Engineer: What surface does the binder cover on this XRE family transcriptional regulator from Cyanophyceae?

The target sequence is: MPARTEGIADRLRGLRQRLGLSQQQLATQLGVSFRSVNRWENGHAVPLPLALKQIEKLQQELELETQSVLLQAQSSGSENA

The starting minibinder, of 88 residues, is: DLSLEELRRERAREFARSMTRRFRDYIRPANPDAAPAFIRFFFRVRLFALARDPRDRRRLKRRIERLLRRALTPEQFRLMMRALDAYQ

The two are predicted to dock like this:
Amino acid sequence: MPARTEGIADRLRGLRQRLGLSQQQLATQLGVSFRSVNRWENGHAVPLPLALKQIEKLQQELELETQSVLLQAQSSGSENA
Amino acid sequence: DLSLEELRRERAREFARSMTRRFRDYIRPANPDAAPAFIRFFFRVRLFALARDPRDRRRLKRRIERLLRRALTPEQFRLMMRALDAYQ
Repeated sequence: MPARTEGIADRLRGLRQRLGLSQQQLATQLGVSFRSVNRWENGHAVPLPLALKQIEKLQQELELETQSVLLQAQSSGSENA
Repeated sequence: DLSLEELRRERAREFARSMTRRFRDYIRPANPDAAPAFIRFFFRVRLFALARDPRDRRRLKRRIERLLRRALTPEQFRLMMRALDAYQ
């Protein structure tokens, strides 16, 4: 199960950096305002439950895409050997 | 049941996934070091699909175009850009 609100600022920053997004672009991905993302990342606010669900959904999408890419890379390497 | 906004976002996700799969198939990663680029591509395409401001949409499209032009043959490039141009 994902961590609820513990370390949420660090998790958002890490998520954003991994995705290569600005705070505005992350806000667009989540369907929230720029101010919300900025305040969450700076520790000045904690996301409400609806926003947490959107963050978790984005994290799940990232995990699925990462697994898909890594599995393909492993299969390609094996086939070439 | 999904709201209209949820349906719009699901459509954007499906488009980004389809585009990323095609991009991977064209240049097939030889190692895991390529994974971050494909993940970033997925979310760049999703940003494009979600953009409501025409200025932002054009800017995002140009960034995707530059990446695809460097990575693909001219034929592959044209096919992928046709898909971007057609998305509504």

Analyst: It covers a mostly helical surface, where leucines and a valine lie between a glutamine-rich stretch and a pair of glutamates. The binder's second helix supplies most of the contacts. All structures and binding outcomes here are computed predictions, not measurements.

Engineer: Take binder mutations R44S and R63T. R44 hydrogen-bonds to the target's G20 backbone, and R63 grazes its Q25.

Analyst: This mutant is predicted to bind more weakly, so the starting design remains the running best. Its placement is uncertain, but serine may be too short to reach that backbone.

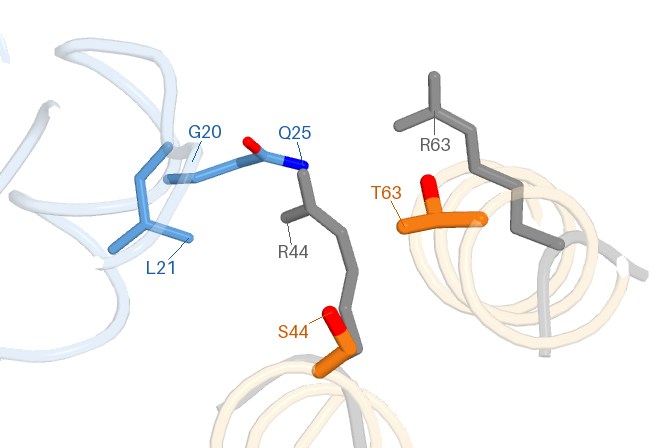
R44S and R63T near target G20, L21 and Q25, with old side chains gray, new ones orange and target residues blue. These views use one predicted model apiece and draw its polar contacts as dashes; the discussion ignores those that don't recur across predictions.

Engineer: What about L50Y with L60Q? L50 lightly touches target T28 and Q29, and L60 brushes target Q25.

Analyst: The pair is predicted to be very damaging and is dropped. No reliable pose emerges, and such faint original contacts do not explain the loss.

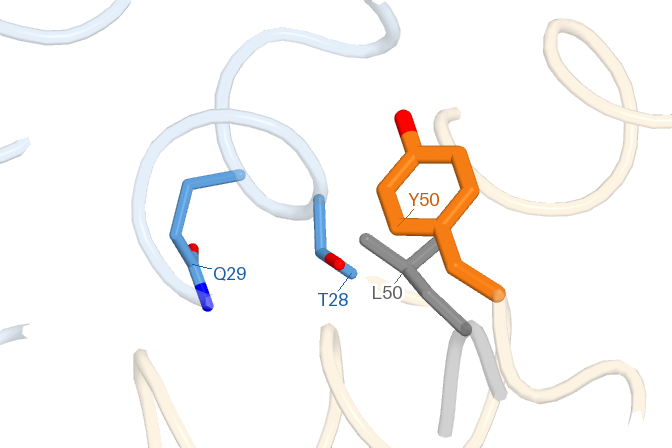
L50Y beside target T28 and Q29.

Engineer: And L47N with D56E? L47 rests against target Q25, T28 and Q29, while D56, in the third helix, has no steady contact.

Analyst: Predicted binding is far tighter, making this the running best. N47 lies against target Q25 and Q29, hydrogen-bonding to the latter, and E56 just reaches target Q24 and T28. Binder R24 and L60 gain packing against target Q72 and Q25, respectively. An amide may suit these glutamines better than leucine, though neither mutation is isolated.

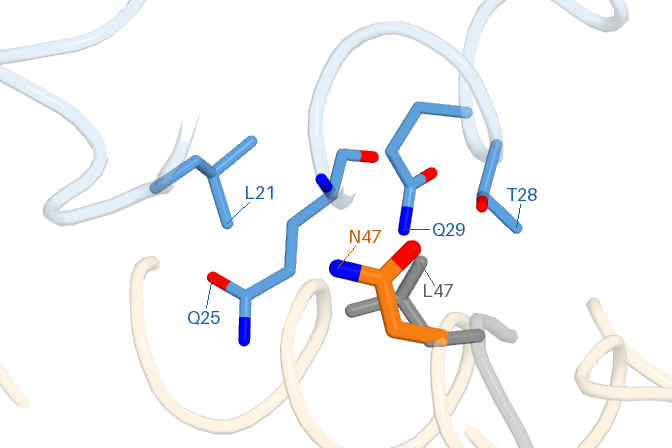
L47N among target L21, Q25, T28 and Q29.

Engineer: Suppose R44H comes with N47L. R44 now only grazes target G20, and N47 has that bond to target Q29.

Analyst: The mutant is predicted to bind far more weakly, so N47 stays. The pose is unresolved. Leucine's side chain cannot hydrogen-bond, which fits a polar preference here, but histidine may also contribute.

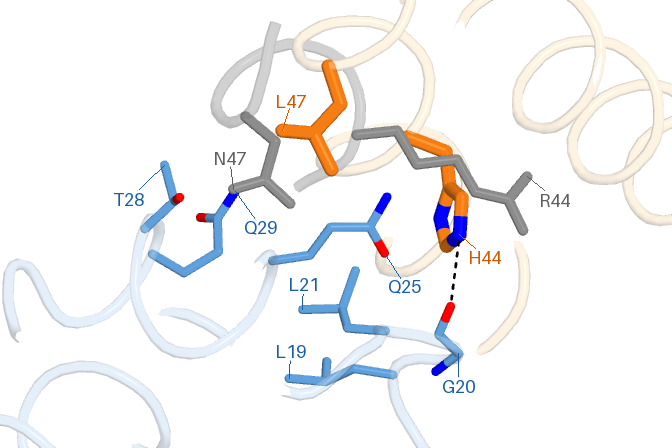
N47L and R44H with target G20, Q25, T28 and Q29.

Engineer: How do R17E and A83L fare? R17, in the first helix, skims target E65; A83, in the fourth, has no lasting contact.

Analyst: They are predicted to be severely damaging and are discarded. There is no dependable structure, but a glutamate could repel the target's E65.

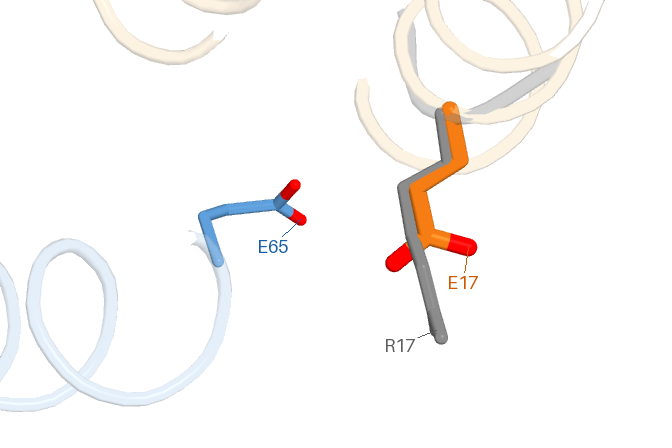
R17E near target E65, laid onto the earlier design's pose.

Engineer: Consider R9Q and E56L. R9 hydrogen-bonds to the backbone of target T28 and Q29, and E56 brushes target Q24 and T28.

Analyst: Much weaker binding is predicted, and neither is kept. With the placement unclear, one possibility is that leucine fits poorly beside those polar target residues.

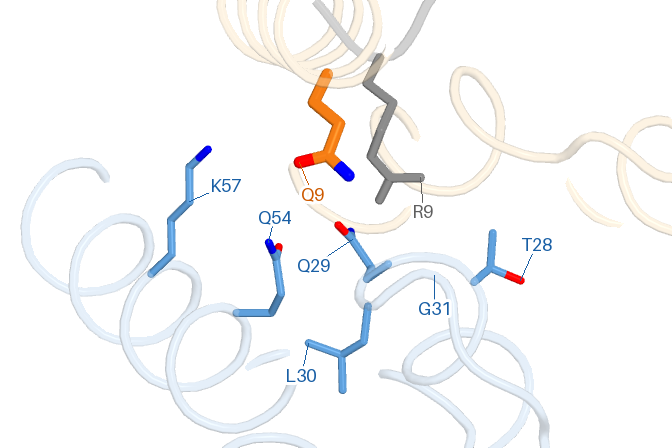
R9Q near target T28, Q29, L30 and G31.

Engineer: What of R40E and R63N? R40 bonds to the target's R18 backbone and leans on its L19; R63 grazes its Q25.

Analyst: This pair is predicted to be highly damaging, leaving the running best unchanged. The new contacts are uncertain, but glutamate cannot donate a hydrogen bond to a backbone carbonyl and may be repelled by it.

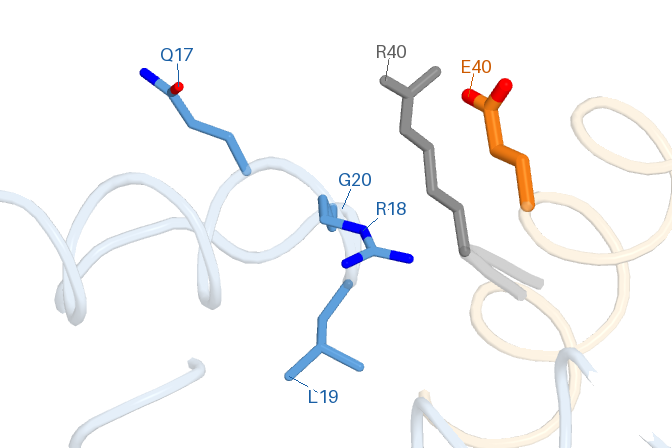
R40E beside target Q17, R18, L19 and G20.

Engineer: And R28E with R44A? R28, in a loop, has slight contact with target S76, as R44 does with target G20.

Analyst: Predicted binding weakens sharply, so both are dropped. No trustworthy pose shows why. Removing two positive charges might matter near the target's glutamates, as might shortening position 44.

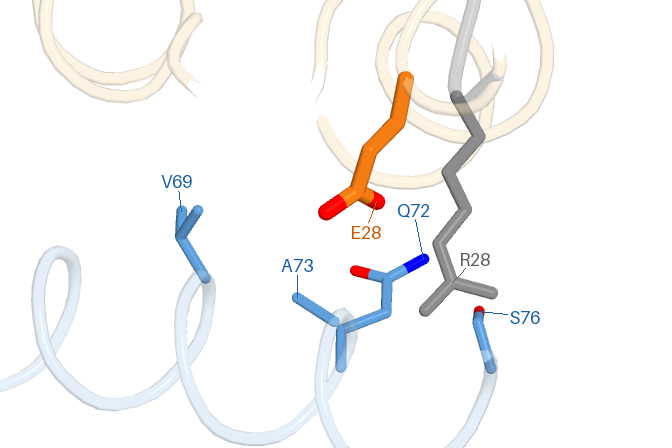
R28E laid onto the earlier pose, near target V69, Q72, A73 and S76.

Engineer: What happens with R24A and R28L? R24 lies against target V69 and Q72, hydrogen-bonding to the latter, while R28 skims target S76.

Analyst: The mutant is predicted to bind far more weakly and is set aside. It cannot be placed reliably. Alanine would probably forfeit R24's contacts, but both mutants lacking R28 fare badly, so either loss could matter.

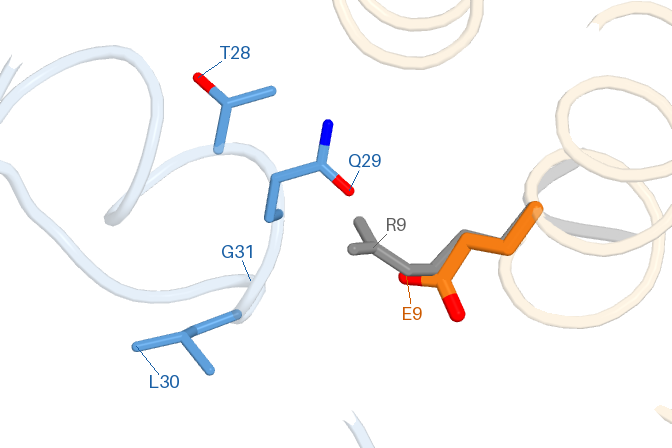
R24A and R28L laid onto the earlier pose, near target V69, Q72 and S76.

Engineer: Take I39V and L60T. I39 sits against target E65 and T66, and L60 against target Q25.

Analyst: Together they are predicted to be advantageous and join the running best. V39 keeps those neighbors and adds target V69, while T60 hydrogen-bonds to target Q25. Binder F43 gains packing on target E61 and E65, and R44 regains its backbone bond. However, F43 and N47 stop packing against target Q29, and N47 loses its bond there. The smaller valine may let the helix settle differently, while threonine's hydroxyl suits glutamine.

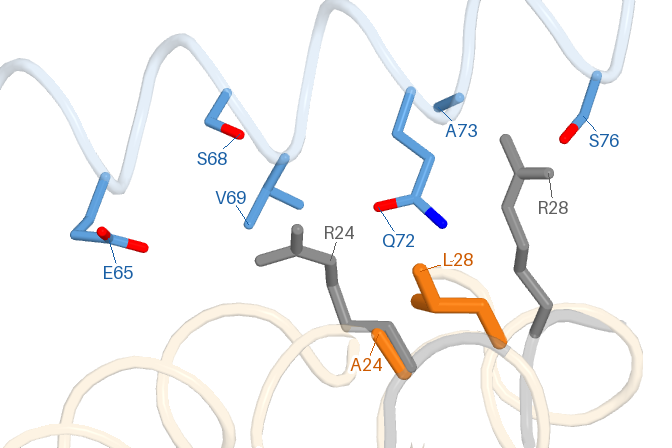

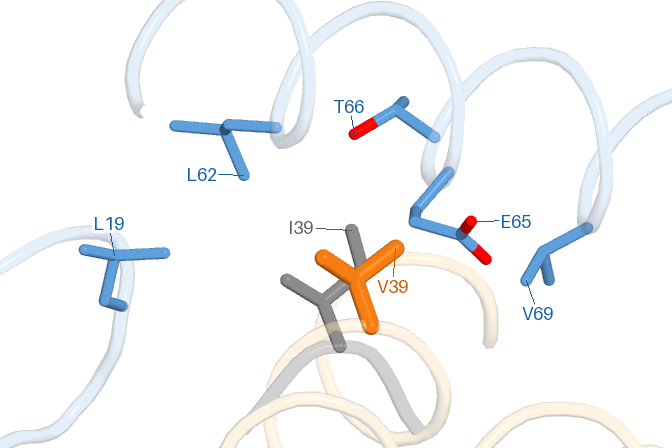

I39V among target L19, L62, E65, T66 and V69.

Engineer: How about V39D and A51L? V39 touches target E65, T66 and V69, and loop residue A51 just reaches target T28.

Analyst: A large loss of binding is predicted, so V39 and A51 stay. Although the pose is uncertain, aspartate would plausibly bury a negative charge beside the target's E65.

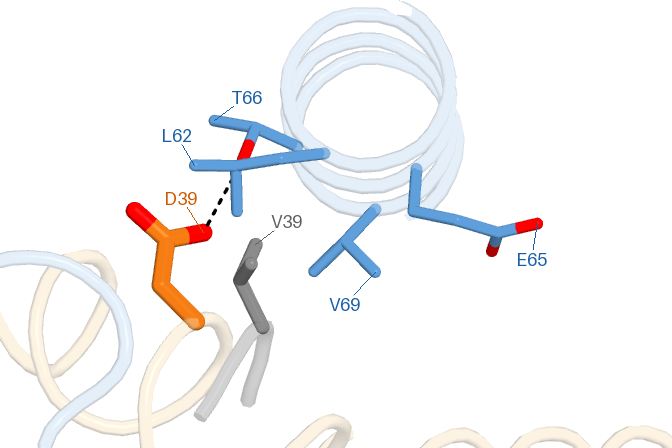
V39D beside target L62, E65, T66 and V69.

Engineer: And R17M with F42I? Both old residues rest on target E65, with R17 now forming a salt bridge to it.

Analyst: This mutant is predicted to bind more weakly and is not kept. M17 hardly reaches target E65, while I42 still contacts it. Binder F43 loses that contact, and A35 gains one with target V69. The missing salt bridge is a likely cause.

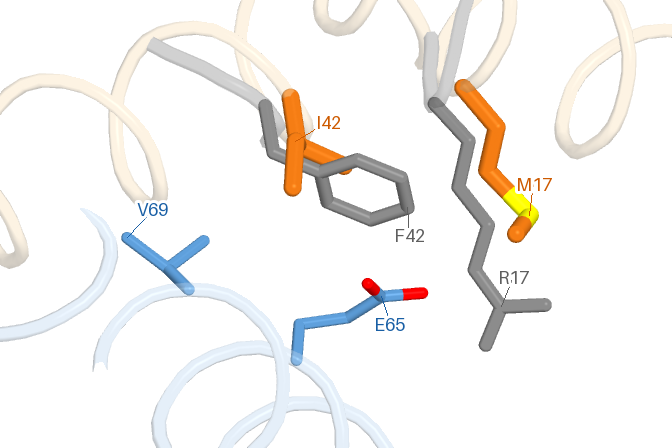
R17M and F42I near target E65 and V69.

Engineer: What do R44K and R63E do? R44 bonds to the target's G20 backbone, and R63 now has no steady partner.

Analyst: The mutant is predicted to bind more tightly and becomes the running best. K44 preserves the backbone bond, and both new residues hydrogen-bond to target Q25. A glutamine amide can accept a bond from lysine and donate one to glutamate, which may explain the joint gain.

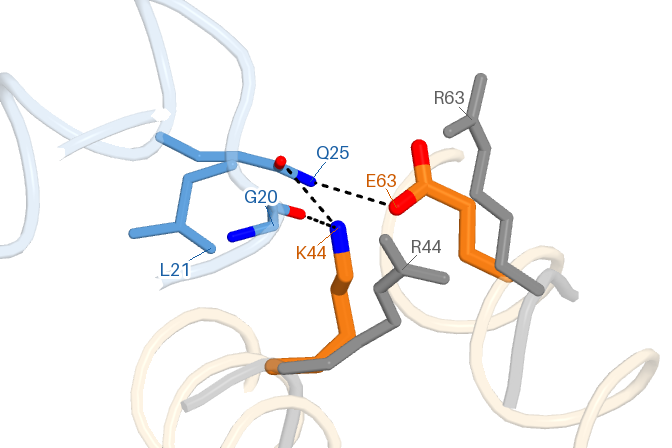
R44K and R63E with target G20, L21 and Q25.

Engineer: Consider L50R and E56D. L50 leans on target Q29; E56 lies against target Q24 and hydrogen-bonds to it and to T28.

Analyst: They are predicted to be damaging, so neither carries forward. R50 bonds to the target's Q29 backbone, and D56 keeps target Q24 but loses T28. Binder N47 gains contact with that threonine, while R9 and F43 lose their backbone bonds. Aspartate may be too short to bridge both partners, or arginine may disturb its neighbors.

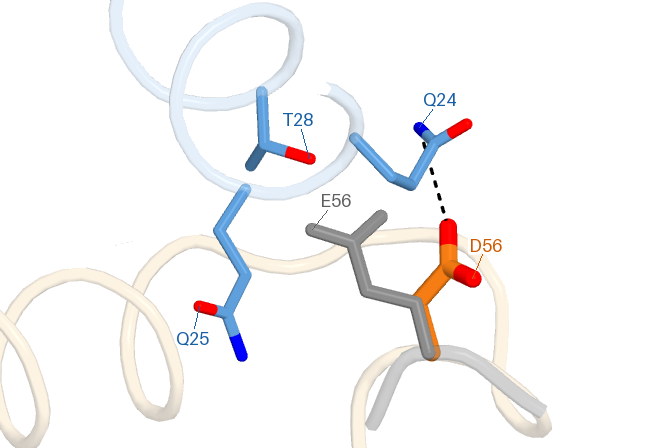
E56D near target Q24, Q25 and T28.

Engineer: What about A30S and R40Q? Loop residue A30 brushes target A73 and S76, and R40 covers target L19 and G20.

Analyst: The pair is predicted to be tolerated, with binding about unchanged, and the running best stands. S30 has no steady contact. Q40 retains the packing and bonds to the target's R18 backbone, suggesting that positive charge is dispensable here.

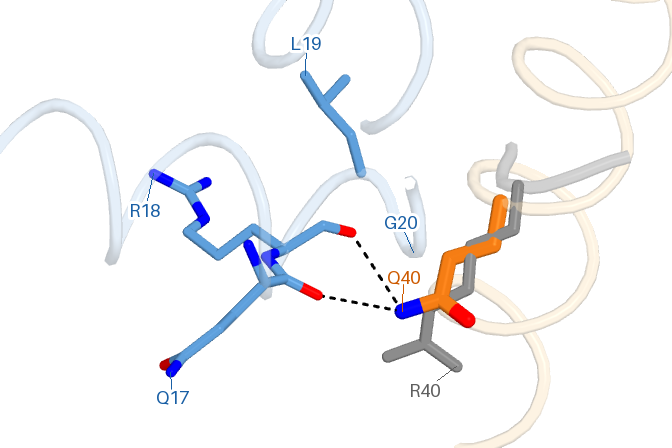
R40Q beside target Q17, R18, L19 and G20.

Engineer: And R9L with F42L? R9 bonds to the backbone of target T28 and Q29, and F42 rests on target E65.

Analyst: Predicted binding is about the same, and neither is adopted. L9 loses steady contact, L42 keeps its packing, and binder R13 comes near the like-charged target K57. R9's bonds appear dispensable in this setting.

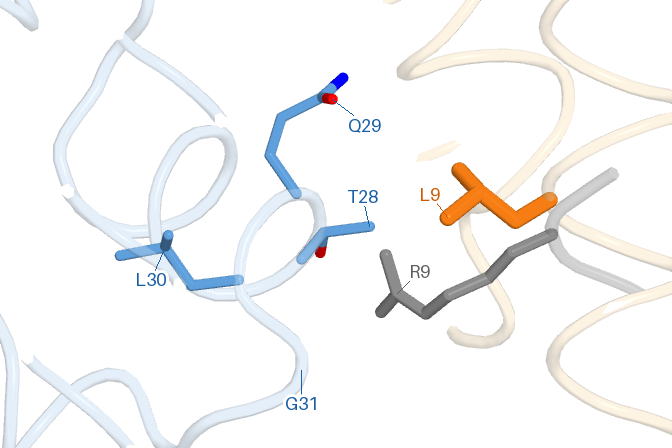
R9L near target T28, Q29, L30 and G31.

Engineer: How do N47S and T60H fare? N47 lies against target Q25 and bonds to its backbone; T60 also hydrogen-bonds to that glutamine.

Analyst: The mutant is predicted to bind far more weakly and is dropped. S47 keeps those contacts and adds a bond to target Q29, but H60 merely rests on target Q25. Binder K44 loses its bond to that residue, and R9 its bond to target T28. The bulkier histidine may disrupt the network around target Q25.

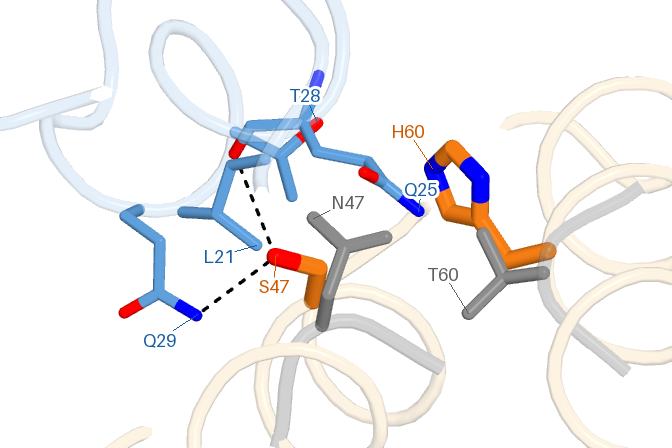
N47S and T60H with target L21, Q25, T28 and Q29.

Engineer: Which design is best overall?

Analyst: The one carrying I39V, R44K, L47N, D56E, L60T and R63E. It has a confidently modelled interface and is predicted to bind far more tightly than the start.

Its sequence is: DLSLEELRRERAREFARSMTRRFRDYIRPANPDAAPAFVRFFFKVRNFALARDPRERRRTKREIERLLRRALTPEQFRLMMRALDAYQ

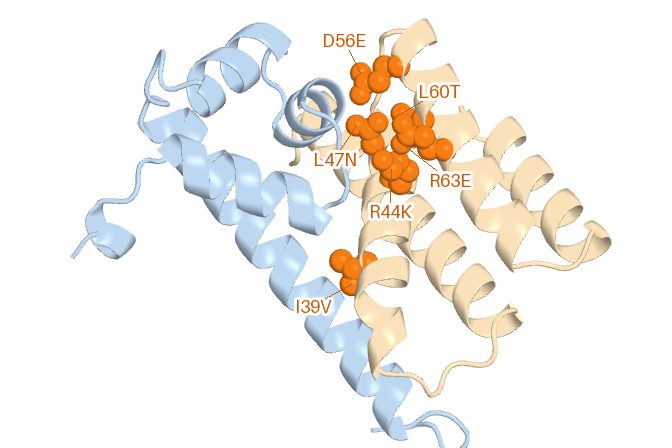
The final complex, with the target pale blue, the binder pale orange and side chains that differ from the start as orange spheres.

Engineer: What does this target want from a binder?

Analyst: The predictions favor a nonpolar face on the second helix, with binder A35, F38 and V39 against target V69, and binder F43 among target L19, L58 and L62. They favor polar partners for the glutamines: binder K44, N47, T60 and E63 around target Q25, and binder E56 reaching target Q24 and T28. Binder R17 and R46 pair with target E65 and E61, respectively.

Because the mutations come in pairs, individual preferences remain inferences. Still, the predictions argue against acidic residues at binder positions 17, 39 and 40, short side chains at 44, leucine at 47, histidine at 60, and removing R24 and R28 together.